The target was a YdhG-like domain-containing protein from Bacteroidota.

Target sequence: MMQKSESGTATTIDGYIAMQPAAFRDTLSSLRELIISTVPEAEEKISYQVPVFKYHYSLVGMGVSKKYCSFYVMSPSIIKDLKEELKGIQVSGSTIHFRPQQALPEALIRKIVMLRKAENELRFHLKKS

Starting nanobody, numbered sequentially along the chain rather than by an antibody scheme: QVQLVESGGGLVQAGDSLRLSCAASGRDLDEYIIAWFRQAPGKEREFVAAILFISGITYYADSVRGRFTISKDNAKNTVNLRMNSLKSEDTAIYYCAALNVLDGGNFLREEDYGYWGQGTQVTVSS

Predicted complex (target, then binder):
Amino acid sequence: MMQKSESGTATTIDGYIAMQPAAFRDTLSSLRELIISTVPEAEEKISYQVPVFKYHYSLVGMGVSKKYCSFYVMSPSIIKDLKEELKGIQVSGSTIHFRPQQALPEALIRKIVMLRKAENELRFHLKKS
Amino acid sequence: QVQLVESGGGLVQAGDSLRLSCAASGRDLDEYIIAWFRQAPGKEREFVAAILFISGITYYADSVRGRFTISKDNAKNTVNLRMNSLKSEDTAIYYCAALNVLDGGNFLREEDYGYWGQGTQVTVSS
């Protein structure tokens, strides 16, 4: 049973996805599953009214913006260095955009999530030492 | 598929500086953590420093923090270790190693690194 807030704002990722137009739901669910299966330790949360995944710090996020299912990478370095692999994919800043029902580039998404995990791990250990 | 070659080792006096280099060939290092490990005579190999190549984020063992600096050069596909204020206890064979981030693993554990150089000797005399 998914819970909605009294203001109509989602409080869980399941609730967020259920509130989106039907055309976006399968893509958002697939993206969520790719993220969780890649980093099962990640905590799921809603932050700034969108799904955010946390591993020590914010890892990646996702949401709906206009015509797209958006994947928030949160690392300019990763976007810059993967420019060739991102050719033909819509990118704005550190956000990758997928059309509803677009086949997700699963290997690329898993690679990005693993790189973000590594960035967070080194940063986390840096603070502890 | 990744070949690593260390260079820059040698004999120096306590207090001196030395710069090690790790040249990679075969693939870009963008998906790799590159680390230096060292092994003193009669001791187990130990972690020294690591860098995530794509973003340049670094981590250091406590014994070298503040004295050693790990850095990268994208154009040369190399990782360097600048060692300042060397002590006799820094005497060791220094190994460069690569961990493919996509395989997962703990970057502090030598067992999780899939590619290793042959090592370069650093000897610090007092």
């Amino acid at each position: 049973m998914m819970q909605k807030s009294e203001s109509g704002t989602a409080t869980t990722i399941d609730g967020y996805i259920a509130m989106q137009p039907a055309a976006f739901r399968d893509t958002l669910s697939s993206l969520r599953e790719l993220i969780i299966s890649t980093v099962p330790e990640a905590e799921e949360k809603i932050s700034y009214q969108v799904p955010v995944f946390k591993y020590h710090y914010s890892l990646v996020g996702m949401g709906v913006s206009k015509k797209y299912c958006s994947f928030y990478v949160m690392s300019p370095s990763i976007i810059k260095d993967l420019k060739e692999e991102l050719k033909g994919i819509q990118v704005s800043g550190s956000t990758i955009h997928f059309r509803p029902q677009q086949a997700l580039p699963e290997a690329l998404i898993r690679k990005i999530v693993m790189l973000r995990k590594a960035e967070n791990e080194l940063r986390f250990h840096l603070k502890k030492s | 598929q990744v070949q690593l070659v260390e260079s820059g080792g040698g004999l120096v006096q306590a207090g001196d500086s030395l710069r090690l280099s790790c040249a990679a060939s075969g693939r870009d290092l963008d998906e790799y953590i590159i680390a230096w490990f060292r092994q003193a005579p009669g001791k187990e190999r130990e972690f020294v420093a690591a860098i995530l190549f794509i973003s340049g984020i670094t981590y250091y063992a406590d014994s070298v923090r503040g004295r050693f600096t790990i850095s990268k050069d994208n154009a040369k596909n190399t990782v360097n270790l600048r060692m300042n204020s060397l002590k006799s206890e820094d005497t060791a064979i220094y190994y460069c190693a690569a961990l493919n981030v996509l395989d997962g693993g703990n970057f502090l554990r030598e067992e999780d690194y899939g590619y290793w150089g042959q090592g370069t000797q650093v000897t610090v005399s007092s």

All structures and effects on binding were computed, and none was tested by experiment.

## Mutant 1: L102R

The starting nanobody served as the first template. Its Leu102, in CDR3, rested against the target's Lys111 and Met114. With L102R, the predicted association with the target seemed to deteriorate, and the edit was dropped. Arginine stayed against Lys111 but lost Met114. It probably gave up a hydrophobic contact while bringing positive charge near a lysine.

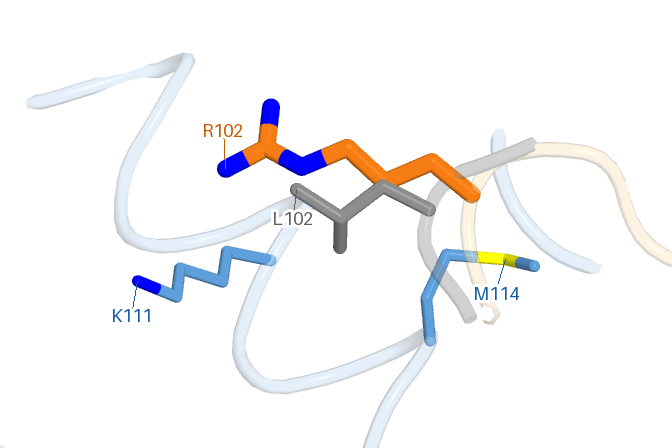
L102R beside the target's Lys111 and Met114, with the old side chain in gray, the new one in orange and target residues in blue. Here and below, any dashes link polar atoms that lie close in one sampled model; only those that persist from model to model count as bonds in the text.

## Mutant 2: I57V

Ile57, in the binder's CDR2, lay against the target's Glu119, Leu122 and Arg123. With I57V applied, modelled binding was maintained, and the template stayed as it was. Valine, shorter by a carbon, kept Leu122 and Arg123 but no longer reached Glu119, suggesting that this contact contributed little.

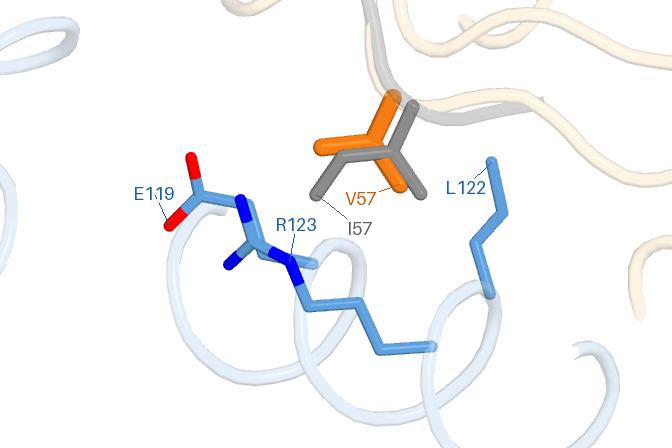
I57V with the target's Glu119, Leu122 and Arg123.

## Mutant 3: I57L

I57L moved the branch point of the same side chain, which touched the target's Glu119, Leu122 and Arg123. Per the model, it probably left recognition intact, and it was not adopted. Leucine kept all of those partners. Nearby, the binder's Leu52 gained contact with target Leu122, while its Ser55 lost a hydrogen bond to target Glu119. These shifts may have offset each other, or simply mattered little.

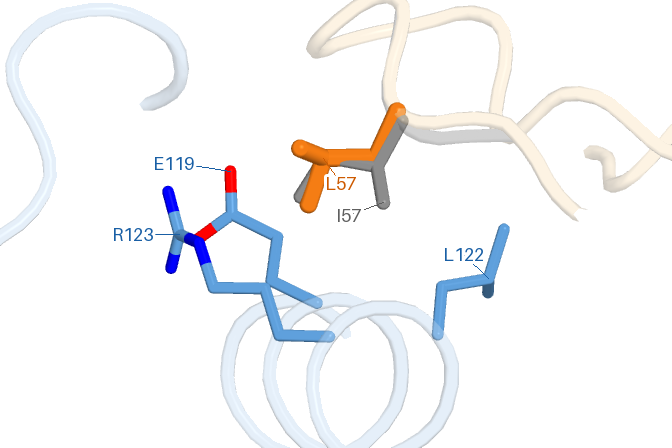
I57L with the target's Glu119, Leu122 and Arg123.

## Mutant 4: L108I

Leu108, in the binder's CDR3, only grazed the target's His125. When it came to L108I, predicted binding stayed where it was, as did the template. Isoleucine made no consistent contact with the target, so this peripheral position apparently had little to lose.

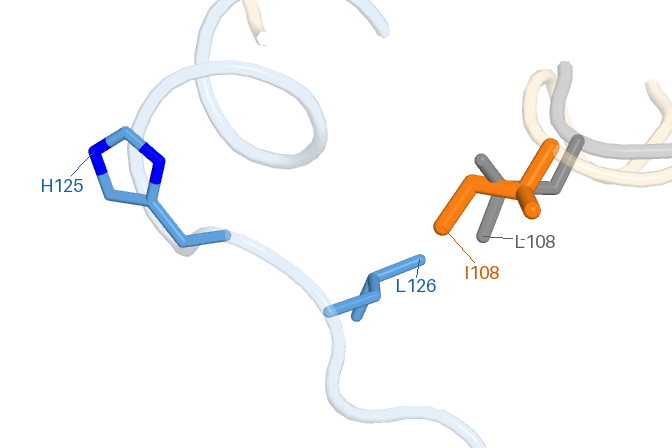
L108I with the target's His125 and Leu126.

## Mutant 5: S55G

Ser55, in the binder's CDR2, leaned on the target's Glu119 and hydrogen-bonded to it. By the prediction, S55G was a gain for binding, and this mutant became the template.

The Gly55 backbone now hydrogen-bonded to the target's Ser77 and Asp81. The binder's framework Lys72 gained a salt bridge with Asp81, and its Tyr59 met target Leu122. Binder Asp30 traded an unfavorable proximity to Asp81 for one to target Glu85. Lost were the salt bridge from binder Glu31 to target Lys111 and the contact of binder Val101 with target Leu115. Glycine has no side chain and allows unusual backbone angles, which probably let the loop settle against the helix bearing Ser77 and Asp81.

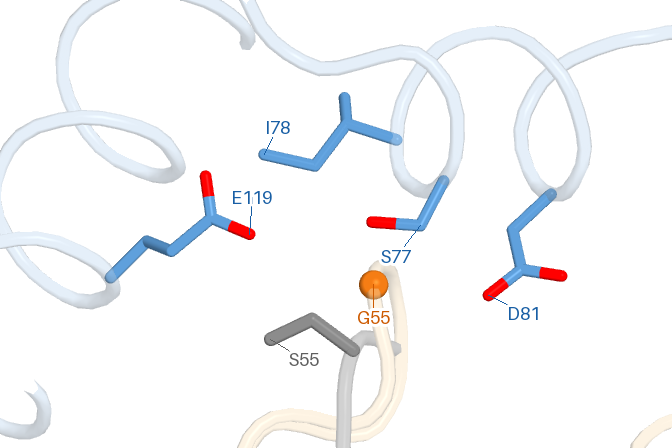
S55G with the target's Ser77, Ile78, Asp81 and Glu119.

## Mutant 6: T58E

Thr58, in the binder's CDR2, brushed the target's Leu122 and Leu126. With T58E, the modelled association seemed to hold, and the template kept threonine. Glutamate made only a glancing contact with Leu126. The position probably lay far enough toward the solvent to accept a charge.

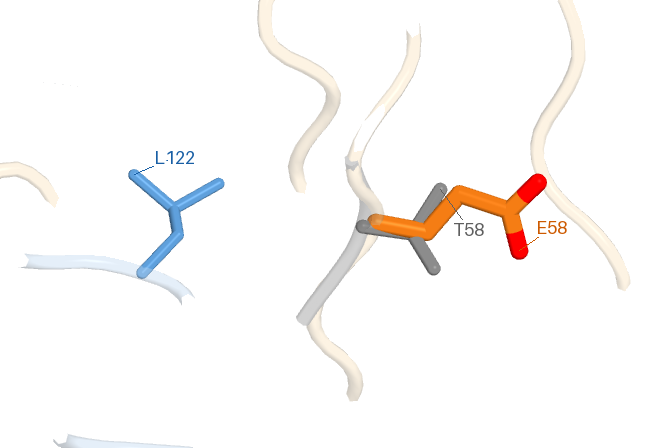
T58E with the target's Leu122.

## Mutant 7: G55H

The binder's Gly55 engaged the target's Ser77 and Asp81 through backbone hydrogen bonds. With G55H applied, predicted binding was sharply reduced, and the edit was discarded. The mutant could not be placed reliably on the target, so no new contacts could be assigned. An imidazole ring may have been too large for the close approach that glycine allowed.

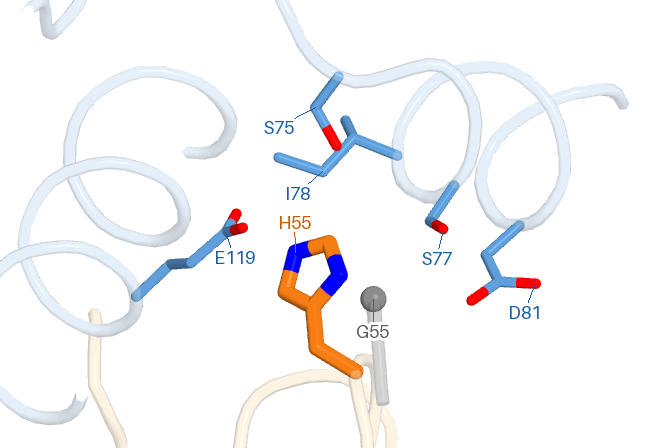
G55H with the target's Ser75, Ser77, Ile78, Asp81 and Glu119.

## Mutant 8: Y59V

Tyr59, in the binder's CDR2, covered the target's Leu122, His125 and Leu126. Per the model, Y59V probably left recognition intact, and the template was unchanged. Valine reached the same residues despite being much smaller. This patch apparently did not require an aromatic ring.

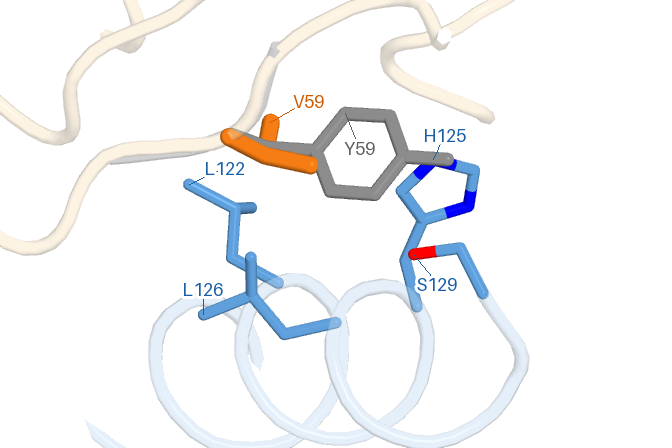
Y59V with the target's Leu122, His125, Leu126 and Ser129.

## Mutant 9: I57G

I57G removed the binder side chain that lay along the target's Glu119, Leu122 and Arg123. Here, computed binding stayed about where it was, and isoleucine remained in the template. Glycine only skimmed Leu122, and the binder's Tyr59 lost its contact with that residue too. Together with the valine and leucine mutants, this suggested that a side chain can touch the target extensively yet contribute little.

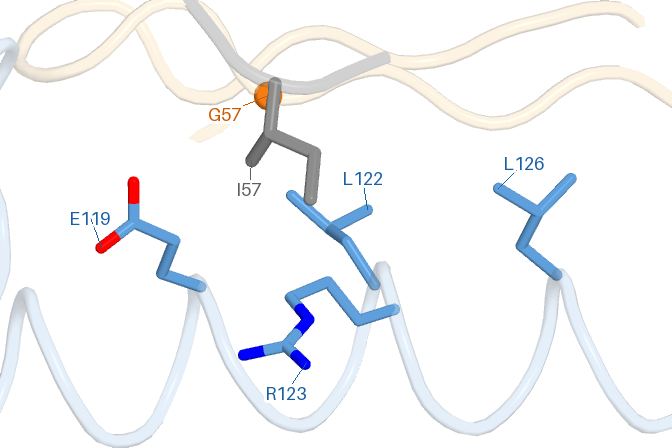
I57G with the target's Glu119, Leu122, Arg123 and Leu126.

## Mutant 10: G55Y

G55Y put a phenol ring on the binder residue whose backbone bonded to the target's Ser77 and Asp81. On the computed evidence, it was a large loss for binding, and glycine was retained. No dependable arrangement of the complex emerged. As with histidine, a bulky side chain probably kept the loop from nestling against the target.

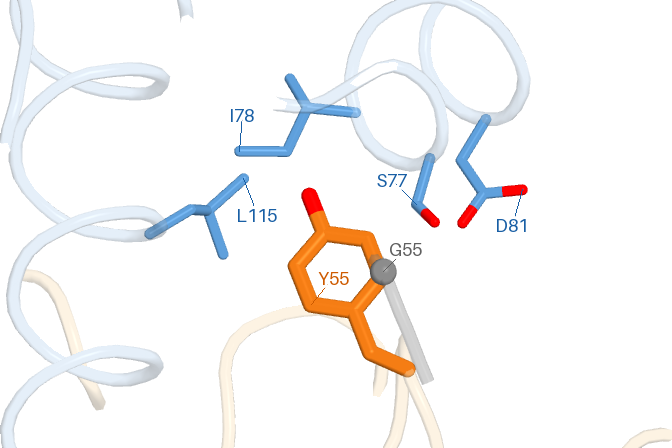
G55Y with the target's Ser77, Ile78, Asp81 and Leu115.

## Mutant 11: L102M

The binder's Leu102 still sat against the target's Lys111 and Met114. With L102M, the predicted association seemed to improve, and the template now carried S55G/L102M. Methionine touched the same residues, so the contacts alone did not explain the gain. Its flexible, unbranched chain may have fitted better between Met114 and the hydrocarbon stem of Lys111, without the charge that arginine had brought.

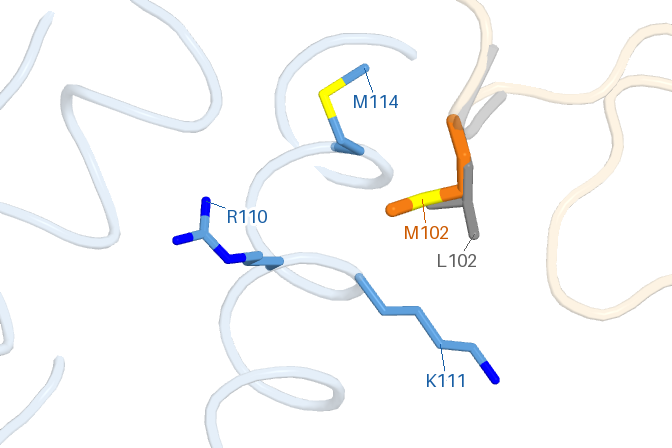
L102M with the target's Arg110, Lys111 and Met114.

## Mutant 12: F107I

Phe107, in the binder's CDR3, pressed against the target's Leu122 and His125. With F107I applied, modelled binding was reduced, and the edit was set aside. Isoleucine kept both partners, so no lost contact accounted for the result. A broad, flat ring probably covered the leucine and histidine better than a smaller branched chain could.

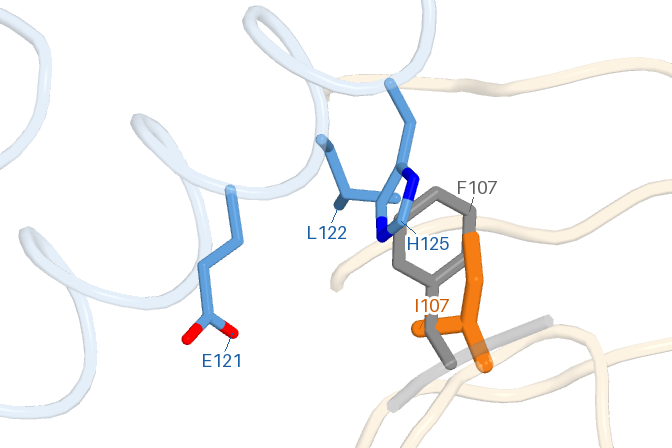
F107I with the target's Glu121, Leu122 and His125.

## Mutant 13: V101I

Val101, in the binder's CDR3, touched the target's Met114 and Ala118. Per the model, V101I probably left recognition intact, and the template kept valine. Isoleucine preserved those contacts and also reached target Leu115. This nonpolar patch seemed to have room for another carbon but offered no clear reward for it.

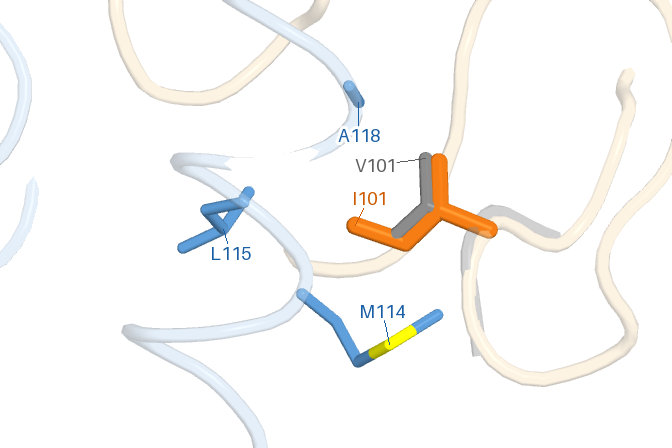
V101I with the target's Met114, Leu115 and Ala118.

## Mutant 14: L52P

Leu52, in the binder's CDR2, lay against the target's Leu115, Ala118 and Glu119. When it came to L52P, predicted binding got much worse, and the edit was not kept.

Proline left those partners and touched target Leu122 instead. The backbone of binder Gly56 picked up hydrogen bonds to target Ser77 and Glu119, but binder Gly55 lost its bond to Ser77. The binder's Asn74 also lost a hydrogen bond to target Asp81, and its Glu31 came away from target Lys111. Proline restricts the backbone and lacks an amide hydrogen, so it probably distorted CDR2 as well as removing leucine's packing.

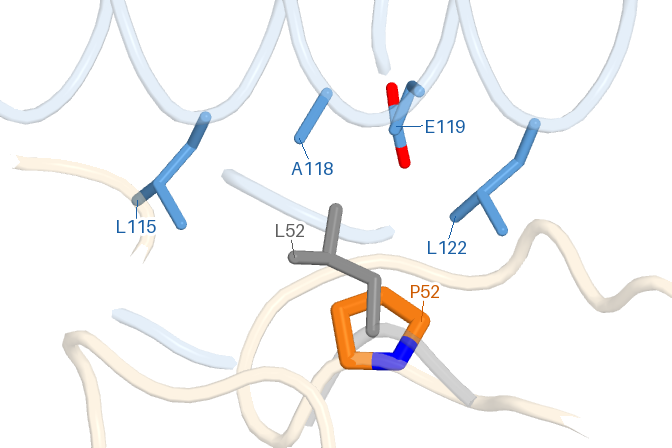
L52P with the target's Leu115, Ala118, Glu119 and Leu122.

## Mutant 15: M102E

The binder's Met102 rested on the target's Lys111 and Met114. By the prediction, M102E was a loss for binding, and methionine stayed. Glutamate formed no salt bridge with Lys111 and made only faint contact with Met114. Since both charges had now fared poorly here, the site seemed to favor nonpolar packing over electrostatic pairing.

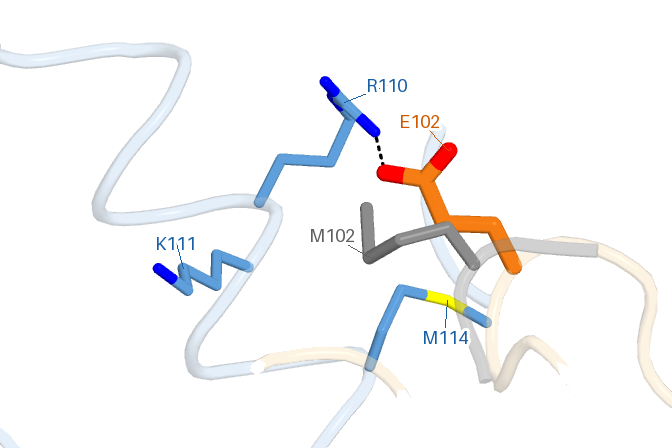
M102E with the target's Arg110, Lys111 and Met114.

## Mutant 16: I33Y

Ile33, in the binder's CDR1, touched the target's Leu122. With I33Y, the modelled association seemed to deteriorate severely, and the template was left alone. Tyrosine kept Leu122 and added target Ala118, so the contacts gave no evident cause. The large ring may have crowded the middle of the interface or buried its hydroxyl without a partner.

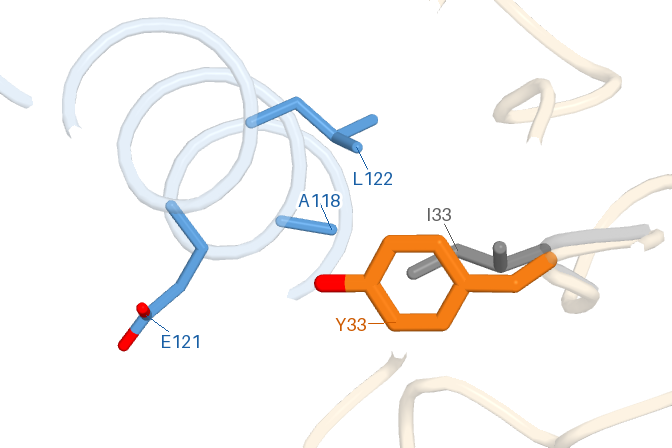
I33Y with the target's Ala118, Glu121 and Leu122.

## Mutant 17: Y59T

The binder's Tyr59 lay across the target's Leu122, His125 and Leu126. With Y59T applied, predicted binding was enhanced, and the edit joined S55G/L102M in the template.

Threonine kept that packing and added hydrogen bonds to His125 and the backbone of Leu126. The binder's framework Arg65 also bonded to that backbone, and its Phe107 gained contact with target Glu121. Valine, similar in shape but lacking a hydroxyl, had brought no gain, although on an earlier template. The benefit therefore probably came from a hydroxyl held close to the backbone, rather than from smaller size alone.

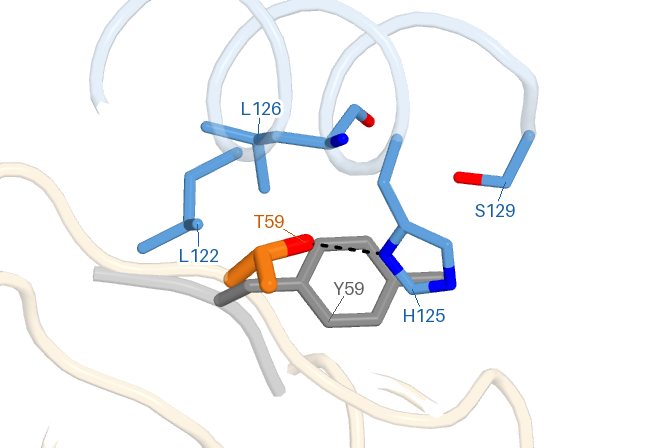
Y59T with the target's Leu122, His125, Leu126 and Ser129.

## Mutant 18: G55H

G55H was tried again on the updated template, where the Gly55 backbone still bonded to the target's Ser77 and Asp81. Per the model, it probably impaired recognition greatly, and it was discarded.

This time the complex could be interpreted. Histidine lay against target Glu119 and hydrogen-bonded to it, as serine once had, in place of glycine's backbone bonds. The binder's Val101 gained target Leu115, but its Leu52 lost that contact. Binder Asp30 moved away from the like-charged target Glu85 but also lost a salt bridge with target Lys111. Bonding to Glu119 appeared to be a poor substitute for the close backbone fit.

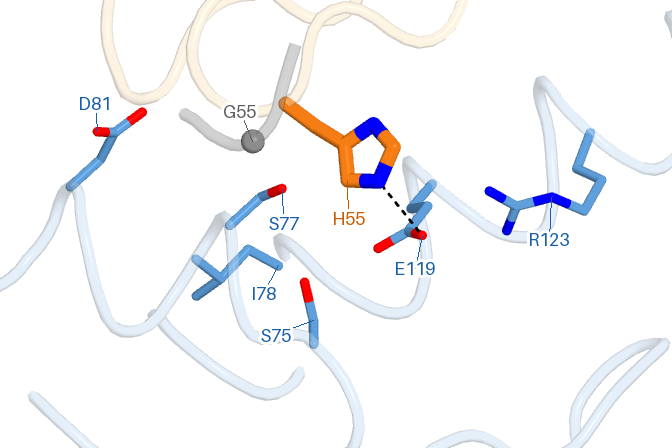
G55H with the target's Ser75, Ser77, Ile78, Asp81, Glu119 and Arg123.

## What the target wants from a binder

The best design carried S55G/Y59T/L102M. It was predicted to bind far better than the starting nanobody, with a confidently modelled interface.

Final sequence: QVQLVESGGGLVQAGDSLRLSCAASGRDLDEYIIAWFRQAPGKEREFVAAILFIGGITTYADSVRGRFTISKDNAKNTVNLRMNSLKSEDTAIYYCAALNVMDGGNFLREEDYGYWGQGTQVTVSS

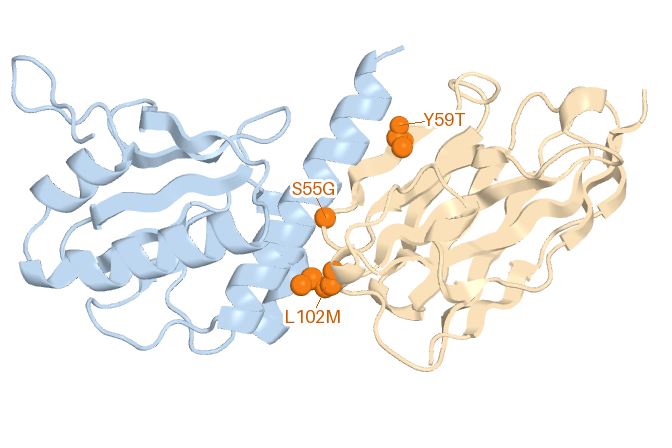
The final complex, with the target in pale blue, the binder in pale orange and the side chains that differ from the start as orange spheres.

The predictions favored nonpolar coverage of the target helix running from Lys111 to Leu126. On the binder, that meant flexible, uncharged methionine at 102 against Lys111 and Met114, and valine or isoleucine at 101 against Met114 and Ala118. It also meant leucine at 52 against Leu115 and Ala118, isoleucine at 33 against Leu122, and phenylalanine at 107 against Leu122 and His125. The binder's Ile54, never varied, extended this packing to target Ile78 and Leu82.

Polar contacts were favored on either side of that surface. Glycine at binder position 55 allowed backbone bonds to target Ser77 and Asp81, with framework Lys72 and Asn74 also engaging Asp81. Threonine at 59 bonded to target His125 and the Leu126 backbone, supported by framework Arg65.

Binder positions 57, 58 and 108 tolerated the substitutions tried. The predictions argued most strongly against bulky rings at 55, proline at 52 and tyrosine at 33, and also against either charge at 102 or replacing the ring at 107 with isoleucine.